Side-chain substitutions in a minibinder against Thoeris ThsB

The target is a bacterial Thoeris ThsB protein with a TIR-like domain: MMRHCFYSFHYEADNWRAAKIRSIGAIHGAREAYDNGWEAVKNGSEQAIKNWIAAEMNGCSCAIVLIGSQTAGRKWINYEIEQAWNKGMGLVGVYIHGIIDRNNQTSTVGSNPFNGFNVDNVPLSNIVRTYDPAGYDSATRYATISQNLGRWVEEAIAIRKRY

The starting design is an 80-residue minibinder: SKLKKIKKAIKKLAKKLIKKLKKILKKVDGDDDLDDGDIEEMSEVLQLGGQLYLLVGVKNPKKGTMVFLRVPIDANGRAL

In silico complex, binder last:
């Protein structure tokens, strides 16, 4: 069963990598996917950005944090993590530094963005799972994500229910 | 060679699909004046469970809108 998921990622560094991963959640075949919100709102007021995030999370069962080299510690990614958890959404991280962008470039591994949070004095990184997809190249790492993302989302939703 | 012909077929299919995606992108953004040369694009051949796919994508760099299409292809690079 396909869950509606919110994707949190560093737009400037990882938008092409993120778009590939977001396409996994689509029905196979000729499905088209759109991502037109962040560029329009990123230079607006903080309240406009928060309103956009709230609207994008509406109806989502899980937040997927796509972890690149610049993901951890980013203000709006941190806000999205906090909001997703507080709304009772599943929360899961997937490393994407090994996925090529439109220029055929990978990036370096980033820090775990959940390290900076605690829930009742337990580090969030001990609760929320992260997955570094197995593979020797971008295509095999993409295949690992595609084959497992649904299961990782269901696990994240189940984990959230225990807290 | 046969490999060279397959690569040409995939490139031709990608170009056709990207042209379609650019039209969709302009319609979604309501900007018929967006220059095709300014639209960012990608294509990549992927394999999942023994099935080949051609992934194509376009992005309006001004608005950040992206449109993607993943189509199954045969071993000769033709859409299924």
């Amino acid at each position: 069963m396909m869950r509606h998921c919110f994707y949190s990622f560093h737009y400037e560094a990882d938008n092409w990598r993120a778009a590939k991963i977001r396409s996994i959640g689509a029905i196979h075949g000729a499905r088209e996917a759109y991502d037109n919100g962040w560029e329009a709102v990123k230079n607006g007021s903080e309240q406009a950005i928060k309103n956009w995030i709230a609207a994008e999370m509406n109806g989502c069962s899980c937040a997927i944090v796509l972890i690149g080299s610049q993901t951890a510690g980013r203000k709006w990614i941190n806000y999205e993590i906090e909001q997703a958890w507080n709304k009772g959404m599943g929360l899961v991280g997937v490393y994407i530094h090994g996925i090529i962008d439109r220029n055929n470039q990978t990036s370096t591994v980033g820090s775990n963005p959940f390290n900076g949070f605690n829930v009742d004095n337990v580090p969030l990184s001990n609760i929320v799972r992260t997955y570094d997809p197995a593979g020797y190249d971008s295509a095999t790492r993409y295949a690992t994500i595609s084959q497992n993302l649904g299961r990782w989302v269901e696990e994240a939703i189940a984990i959230r229910k225990r807290y | 060679s046969k490999l060279k012909k397959i690569k040409k077929a995939i490139k031709k299919l990608a170009k056709k699909l990207i042209k379609k995606l650019k039209k969709i992108l302009k319609k979604v953004d309501g900007d018929d004046d967006l220059d095709d040369g300014d639209i960012e694009e990608m294509s990549e051949v992927l394999q999942l469970g023994g099935q080949l796919y051609l992934l194509v994508g376009v992005k309006n760099p001004k608005k950040g809108t992206m449109v993607f299409l993943r189509v199954p292809i045969d071993a000769n690079g033709r859409a299924l």

The site includes a helical face of the target bearing W16, A19, K20 and S23. It is bordered by a strand running from A33 to D35, a loop containing I100 to R102, and another helix carrying Y142, A143 and S146. The binder meets this surface mainly with three beta strands. Every structure and outcome described here is a prediction, and none rests on a binding measurement.

The first mutant is L48->A, in the binder's first strand, where the leucine rests against target Y142 and A143. Predicted affinity rises over the starting design, and the substitution is kept. The alanine touches only A143. Elsewhere, the binder's first helix gains contacts with target E32 and N36, including a salt bridge from binder K20 to E32, while some others lapse, such as the hydrogen bond from binder K59 to target N15. A smaller side chain may let the whole binder settle differently.

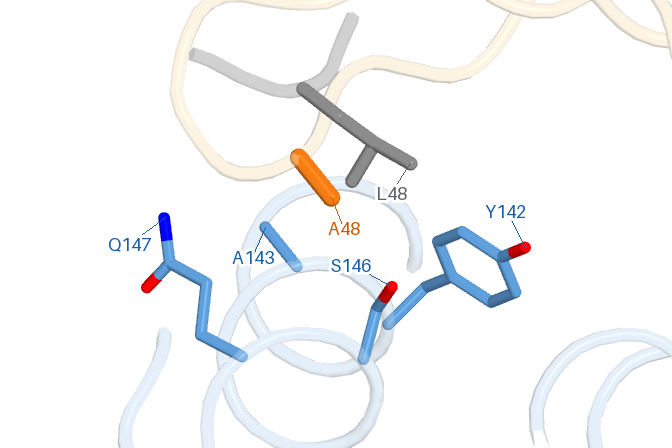
Binder L48->A is shown with the old side chain in gray, the new one in orange, and target Y142, A143, S146 and Q147 in blue. The close-ups each come from a single predicted structure, whose polar contacts are dashed; only those that persist from model to model count as bonds in the text.

F68->L alters the third strand, where the phenylalanine lies against target A19, R22, S23 and A33 and makes a backbone-to-backbone hydrogen bond with A33. This mutant is expected to be a weaker binder than the best design so far, so F68 stays. Leucine preserves the backbone bond, but its side chain reaches only A19. A branched aliphatic group may fit this partly polar patch less well than a flat ring does.

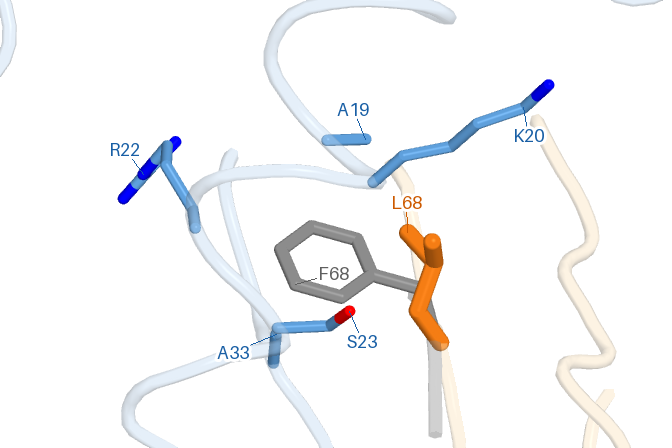
Binder F68->L is shown beside target A19, K20, R22, S23 and A33.

In the second strand, G57->A adds a methyl group to a glycine that only grazes target W16. The modelled interaction gets stronger, and A57 is carried forward. The alanine now sits against the tryptophan, and binder E40 also gains contact with it. The methyl probably fills a small gap beside the ring, and alanine is generally better suited to a strand than the very flexible glycine.

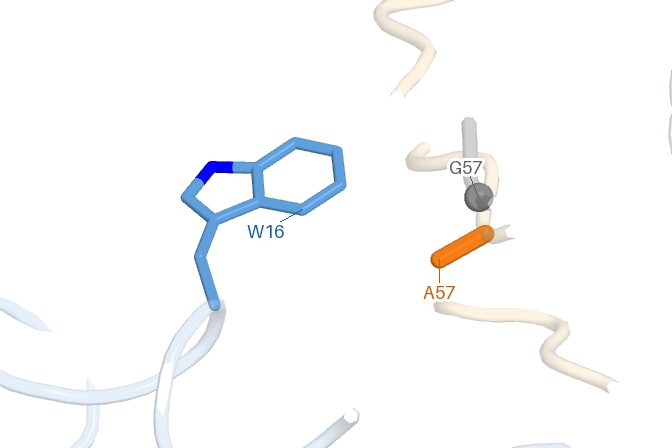
Binder G57->A is shown next to target W16.

F68->R puts a positive charge in place of the ring that covers target A19, R22, S23 and A33. The predicted effect is negative, and the substitution is dropped. Arginine makes a salt bridge with target D35 and hydrogen bonds to S23 and the backbone of R22, but it also brings its charge close to that of R22. Repulsion and the cost of stripping water from a charged group may outweigh the new bonds.

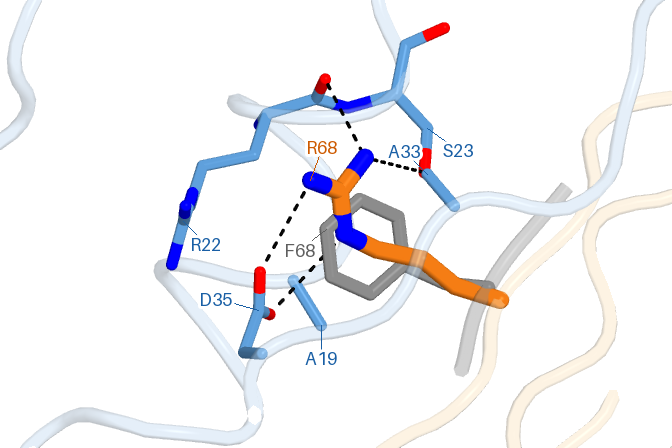
Binder F68->R is shown among target A19, R22, S23, A33 and D35.

E40->L replaces a first-strand glutamate that lies against target W16 and R102. Predicted affinity falls sharply, so E40 remains. The mutant cannot be placed on the target with any confidence, which leaves no new contacts to interpret. One possibility is that a negative charge near R102 helps position the binder in a way that leucine cannot.

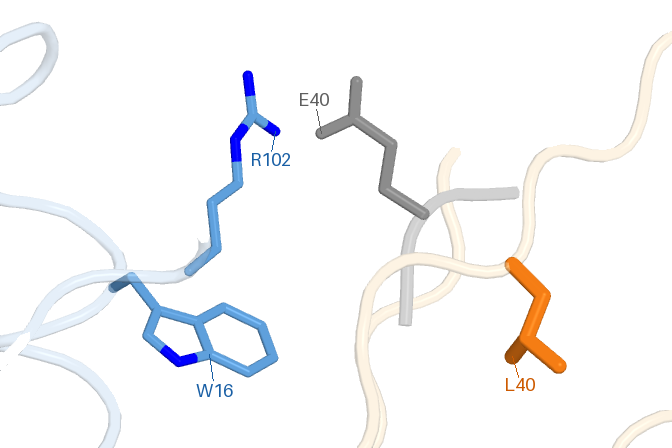
Binder E40->L is shown with target W16 and R102.

M66->F changes a third-strand methionine that touches target N15 and W16 while its backbone pairs with that of D35. The substitution is expected to reduce affinity and is not kept. The ring retains those contacts and adds target Y11 and A19, but binder A57 loses W16 and binder F68 loses A19. The rigid ring seems to gain its place at the expense of its neighbours.

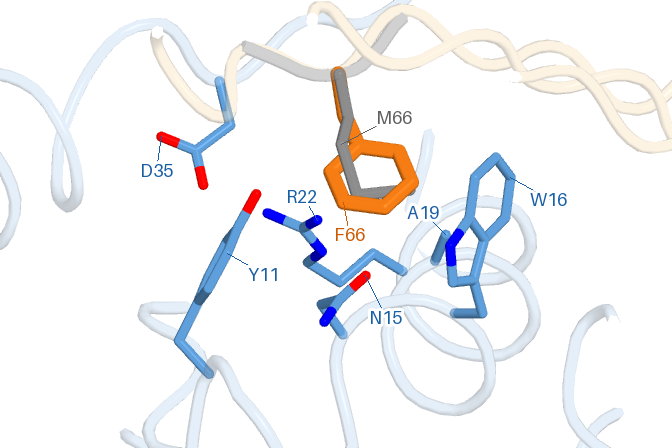
Binder M66->F is shown amid target Y11, N15, W16, A19, R22 and D35.

L55->F enlarges a second-strand leucine that leans on target K20. This mutant is expected to be a stronger binder and becomes the best design so far. Phenylalanine spans target A19, K20 and S23, and binder M42 picks up a contact with target D101. There is apparently room here for a ring to cover more of the helix without displacing other binder side chains.

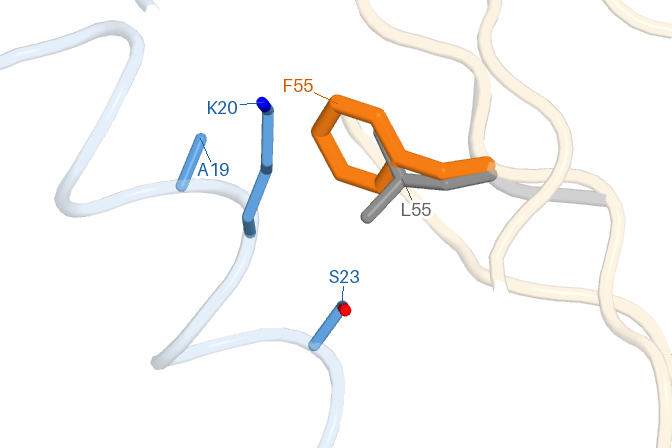
Binder L55->F is shown against target A19, K20 and S23.

R70->Y exchanges a third-strand arginine that contacts target S23 and I24 and hydrogen bonds to Y142 and S146. The modelled interaction gets much weaker, and R70 is retained. Tyrosine touches target S23 and I27 but makes neither hydrogen bond. Although some contacts appear elsewhere, binder A48, F55 and F68 lose touch with target A143, S23 and R22, respectively. Arginine's reach and hydrogen-bond donors probably anchor the binder across both helices, a job the stiffer tyrosine does poorly.

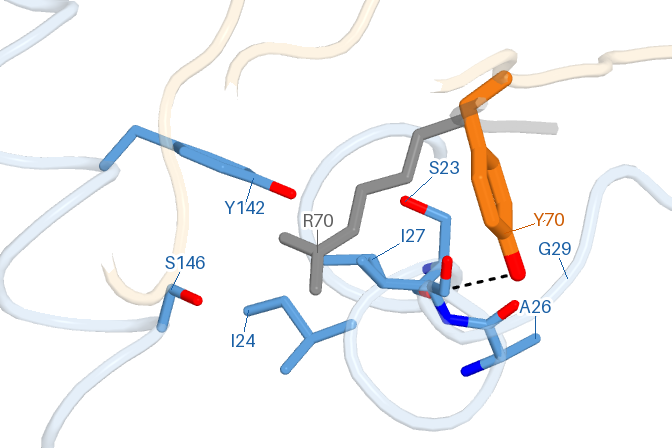
Binder R70->Y is shown with nearby target residues, including S23, I24, I27, Y142 and S146.

In the first strand, E44->H replaces a glutamate that forms a salt bridge with target K20. Predicted affinity falls, so the glutamate stays. Histidine hydrogen bonds to target K20 and N104 and touches I100, while binder M42, A48 and R70 lose some contact with the target. A mostly neutral histidine is likely a poorer partner for lysine than a negatively charged carboxylate.

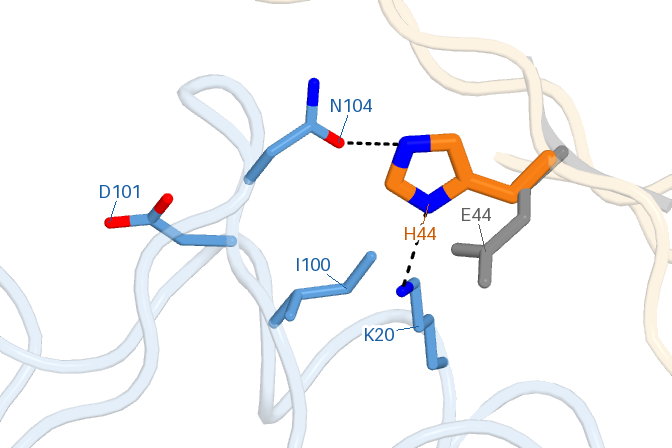
Binder E44->H is shown near target K20, I100, D101 and N104.

M66->Y introduces a ring with a hydroxyl where the methionine now nestles among target Y11, N15 and W16. The result is expected to be a weaker binder and is set aside. Tyrosine touches target Y11, N15, A19 and D35 and hydrogen bonds to R22, but it leaves W16, and binder R70 loses its bond to target S146. As with phenylalanine, fitting a ring here appears to disturb contacts elsewhere.

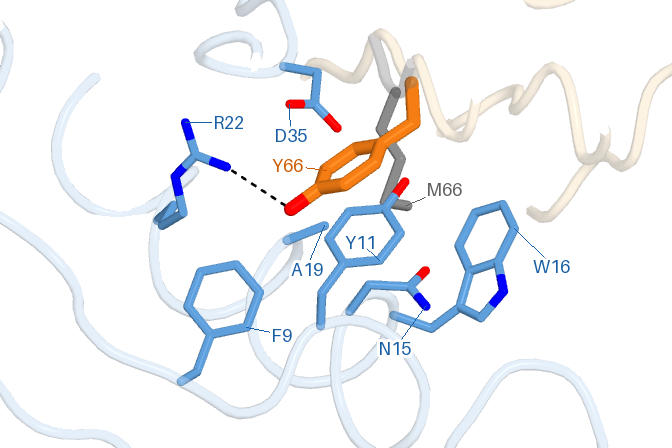
Binder M66->Y is shown with target F9, Y11, N15, W16, A19, R22 and D35.

M66->V puts a short, branched side chain in place of the same methionine beside target Y11, N15 and W16. The predicted effect is negative, and M66 stays. The backbone bond to target D35 survives, but the side-chain contacts disappear. Taken together, the variants suggest that this position needs both length and flexibility, since valine falls short and the rings fit awkwardly.

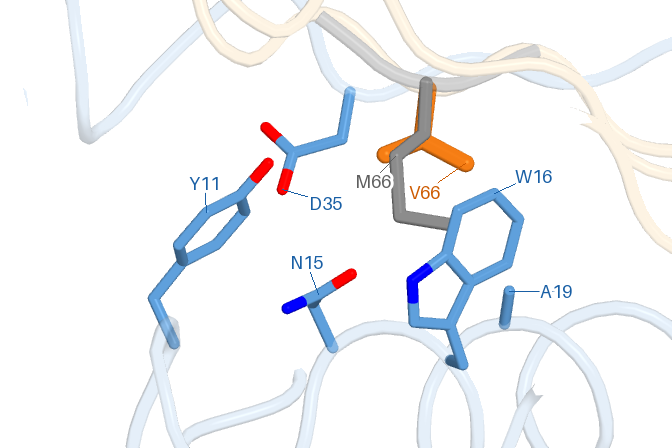
Binder M66->V is shown facing target Y11, N15, W16, A19 and D35.

E41->Q removes the charge from a first-strand residue whose backbone hydrogen bonds to target R102. Predicted affinity is essentially unchanged, and the best design so far keeps E41. Glutamine makes the same bond, which plausibly explains the tolerance, because a main-chain contact need not depend on the side chain.

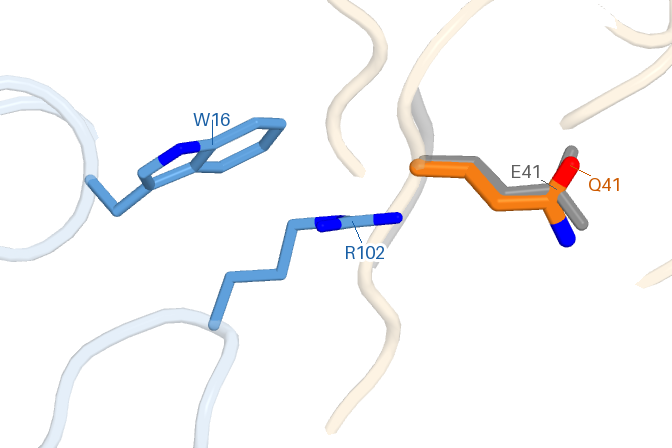
Binder E41->Q is shown alongside target W16 and R102.

A48->L restores the starting leucine where alanine touches target A143. This is expected to reduce affinity greatly, so A48 is retained. Leucine contacts target Y142, A143 and S146, and that broader contact does not itself explain the loss. The result does agree with the earlier exchange in the opposite direction, and bulk here may hold the binder in a less favourable position.

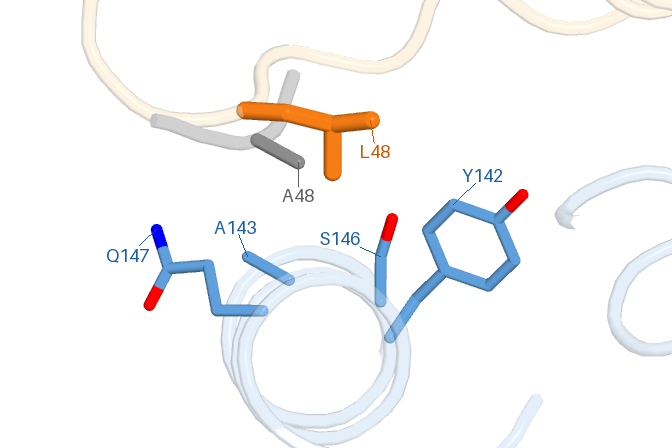
Binder A48->L is shown beside target Y142, A143, S146 and Q147.

G37->D adds an acidic side chain at a binder loop position that has no lasting contact with the target. The modelled interaction stays about as strong, and the substitution is not adopted. Aspartate finds no steady partner on the target either, and it probably faces solvent.

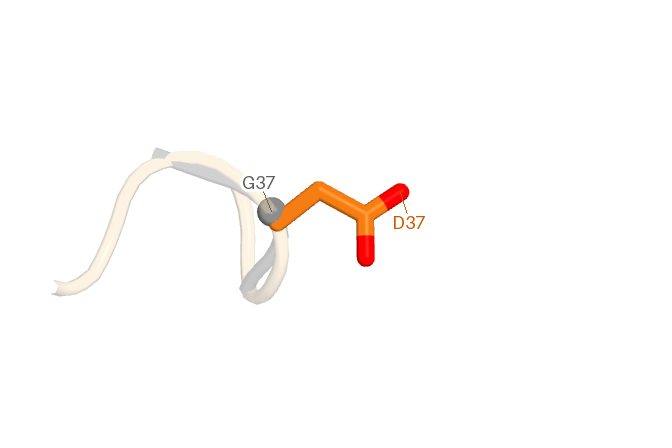
Binder G37->D is shown with no target residue near enough to be drawn.

F68->S swaps the ring lying over target A19, R22, S23 and A33 for a small polar group. The predicted effect is roughly neutral, and F68 stays. Serine keeps the backbone pairing with target A33 and hydrogen bonds to the backbone of A19. That bond may offset the lost packing, whereas leucine offers no such bond and arginine brings a like charge to R22. Binder F55, absent when those two were tried, also covers A19 and S23 and may make the ring at 68 easier to spare.

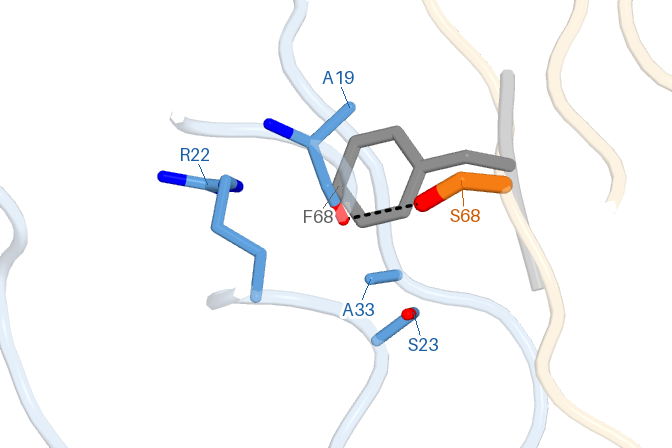
Binder F68->S is shown with target A19, R22, S23 and A33.

The best design overall carries L48->A/L55->F/G57->A. Its interface is modelled with confidence, and it is expected to be a much stronger binder than the starting design. Its sequence is: SKLKKIKKAIKKLAKKLIKKLKKILKKVDGDDDLDDGDIEEMSEVLQAGGQLYLFVAVKNPKKGTMVFLRVPIDANGRAL

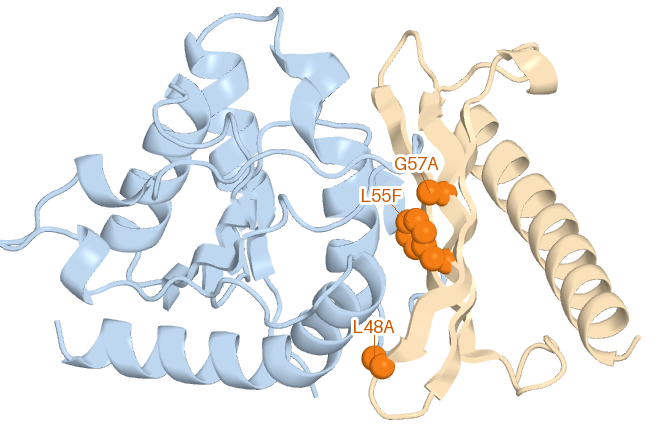
The whole final complex is shown with the target in pale blue, the binder in pale orange, and the side chains that differ from the start as orange spheres.

Against this target, the predictions favor a binder whose third strand pairs with the backbone of target A33 and D35 while its side chains cover the helical face from W16 to S23. They favor matching size to each binder position: alanine over glycine at 57 beside target W16, phenylalanine over leucine at 55, flexible methionine at 66, and a small alanine at 48 against target A143. The preferred charged residues are binder E40 near target W16 and R102, binder E44 opposite target K20, and binder R70 reaching target Y142 and S146.

The largest predicted penalties come from leucine at binder position 40 or 48 and tyrosine at 70. Rings or valine at 66, histidine at 44, and leucine or arginine at 68 are also best avoided, whereas serine at 68, glutamine at 41 and aspartate at 37 are tolerated. Throughout, the predictions favor side chains that suit the local space and charge, even over alternatives that touch more of the target.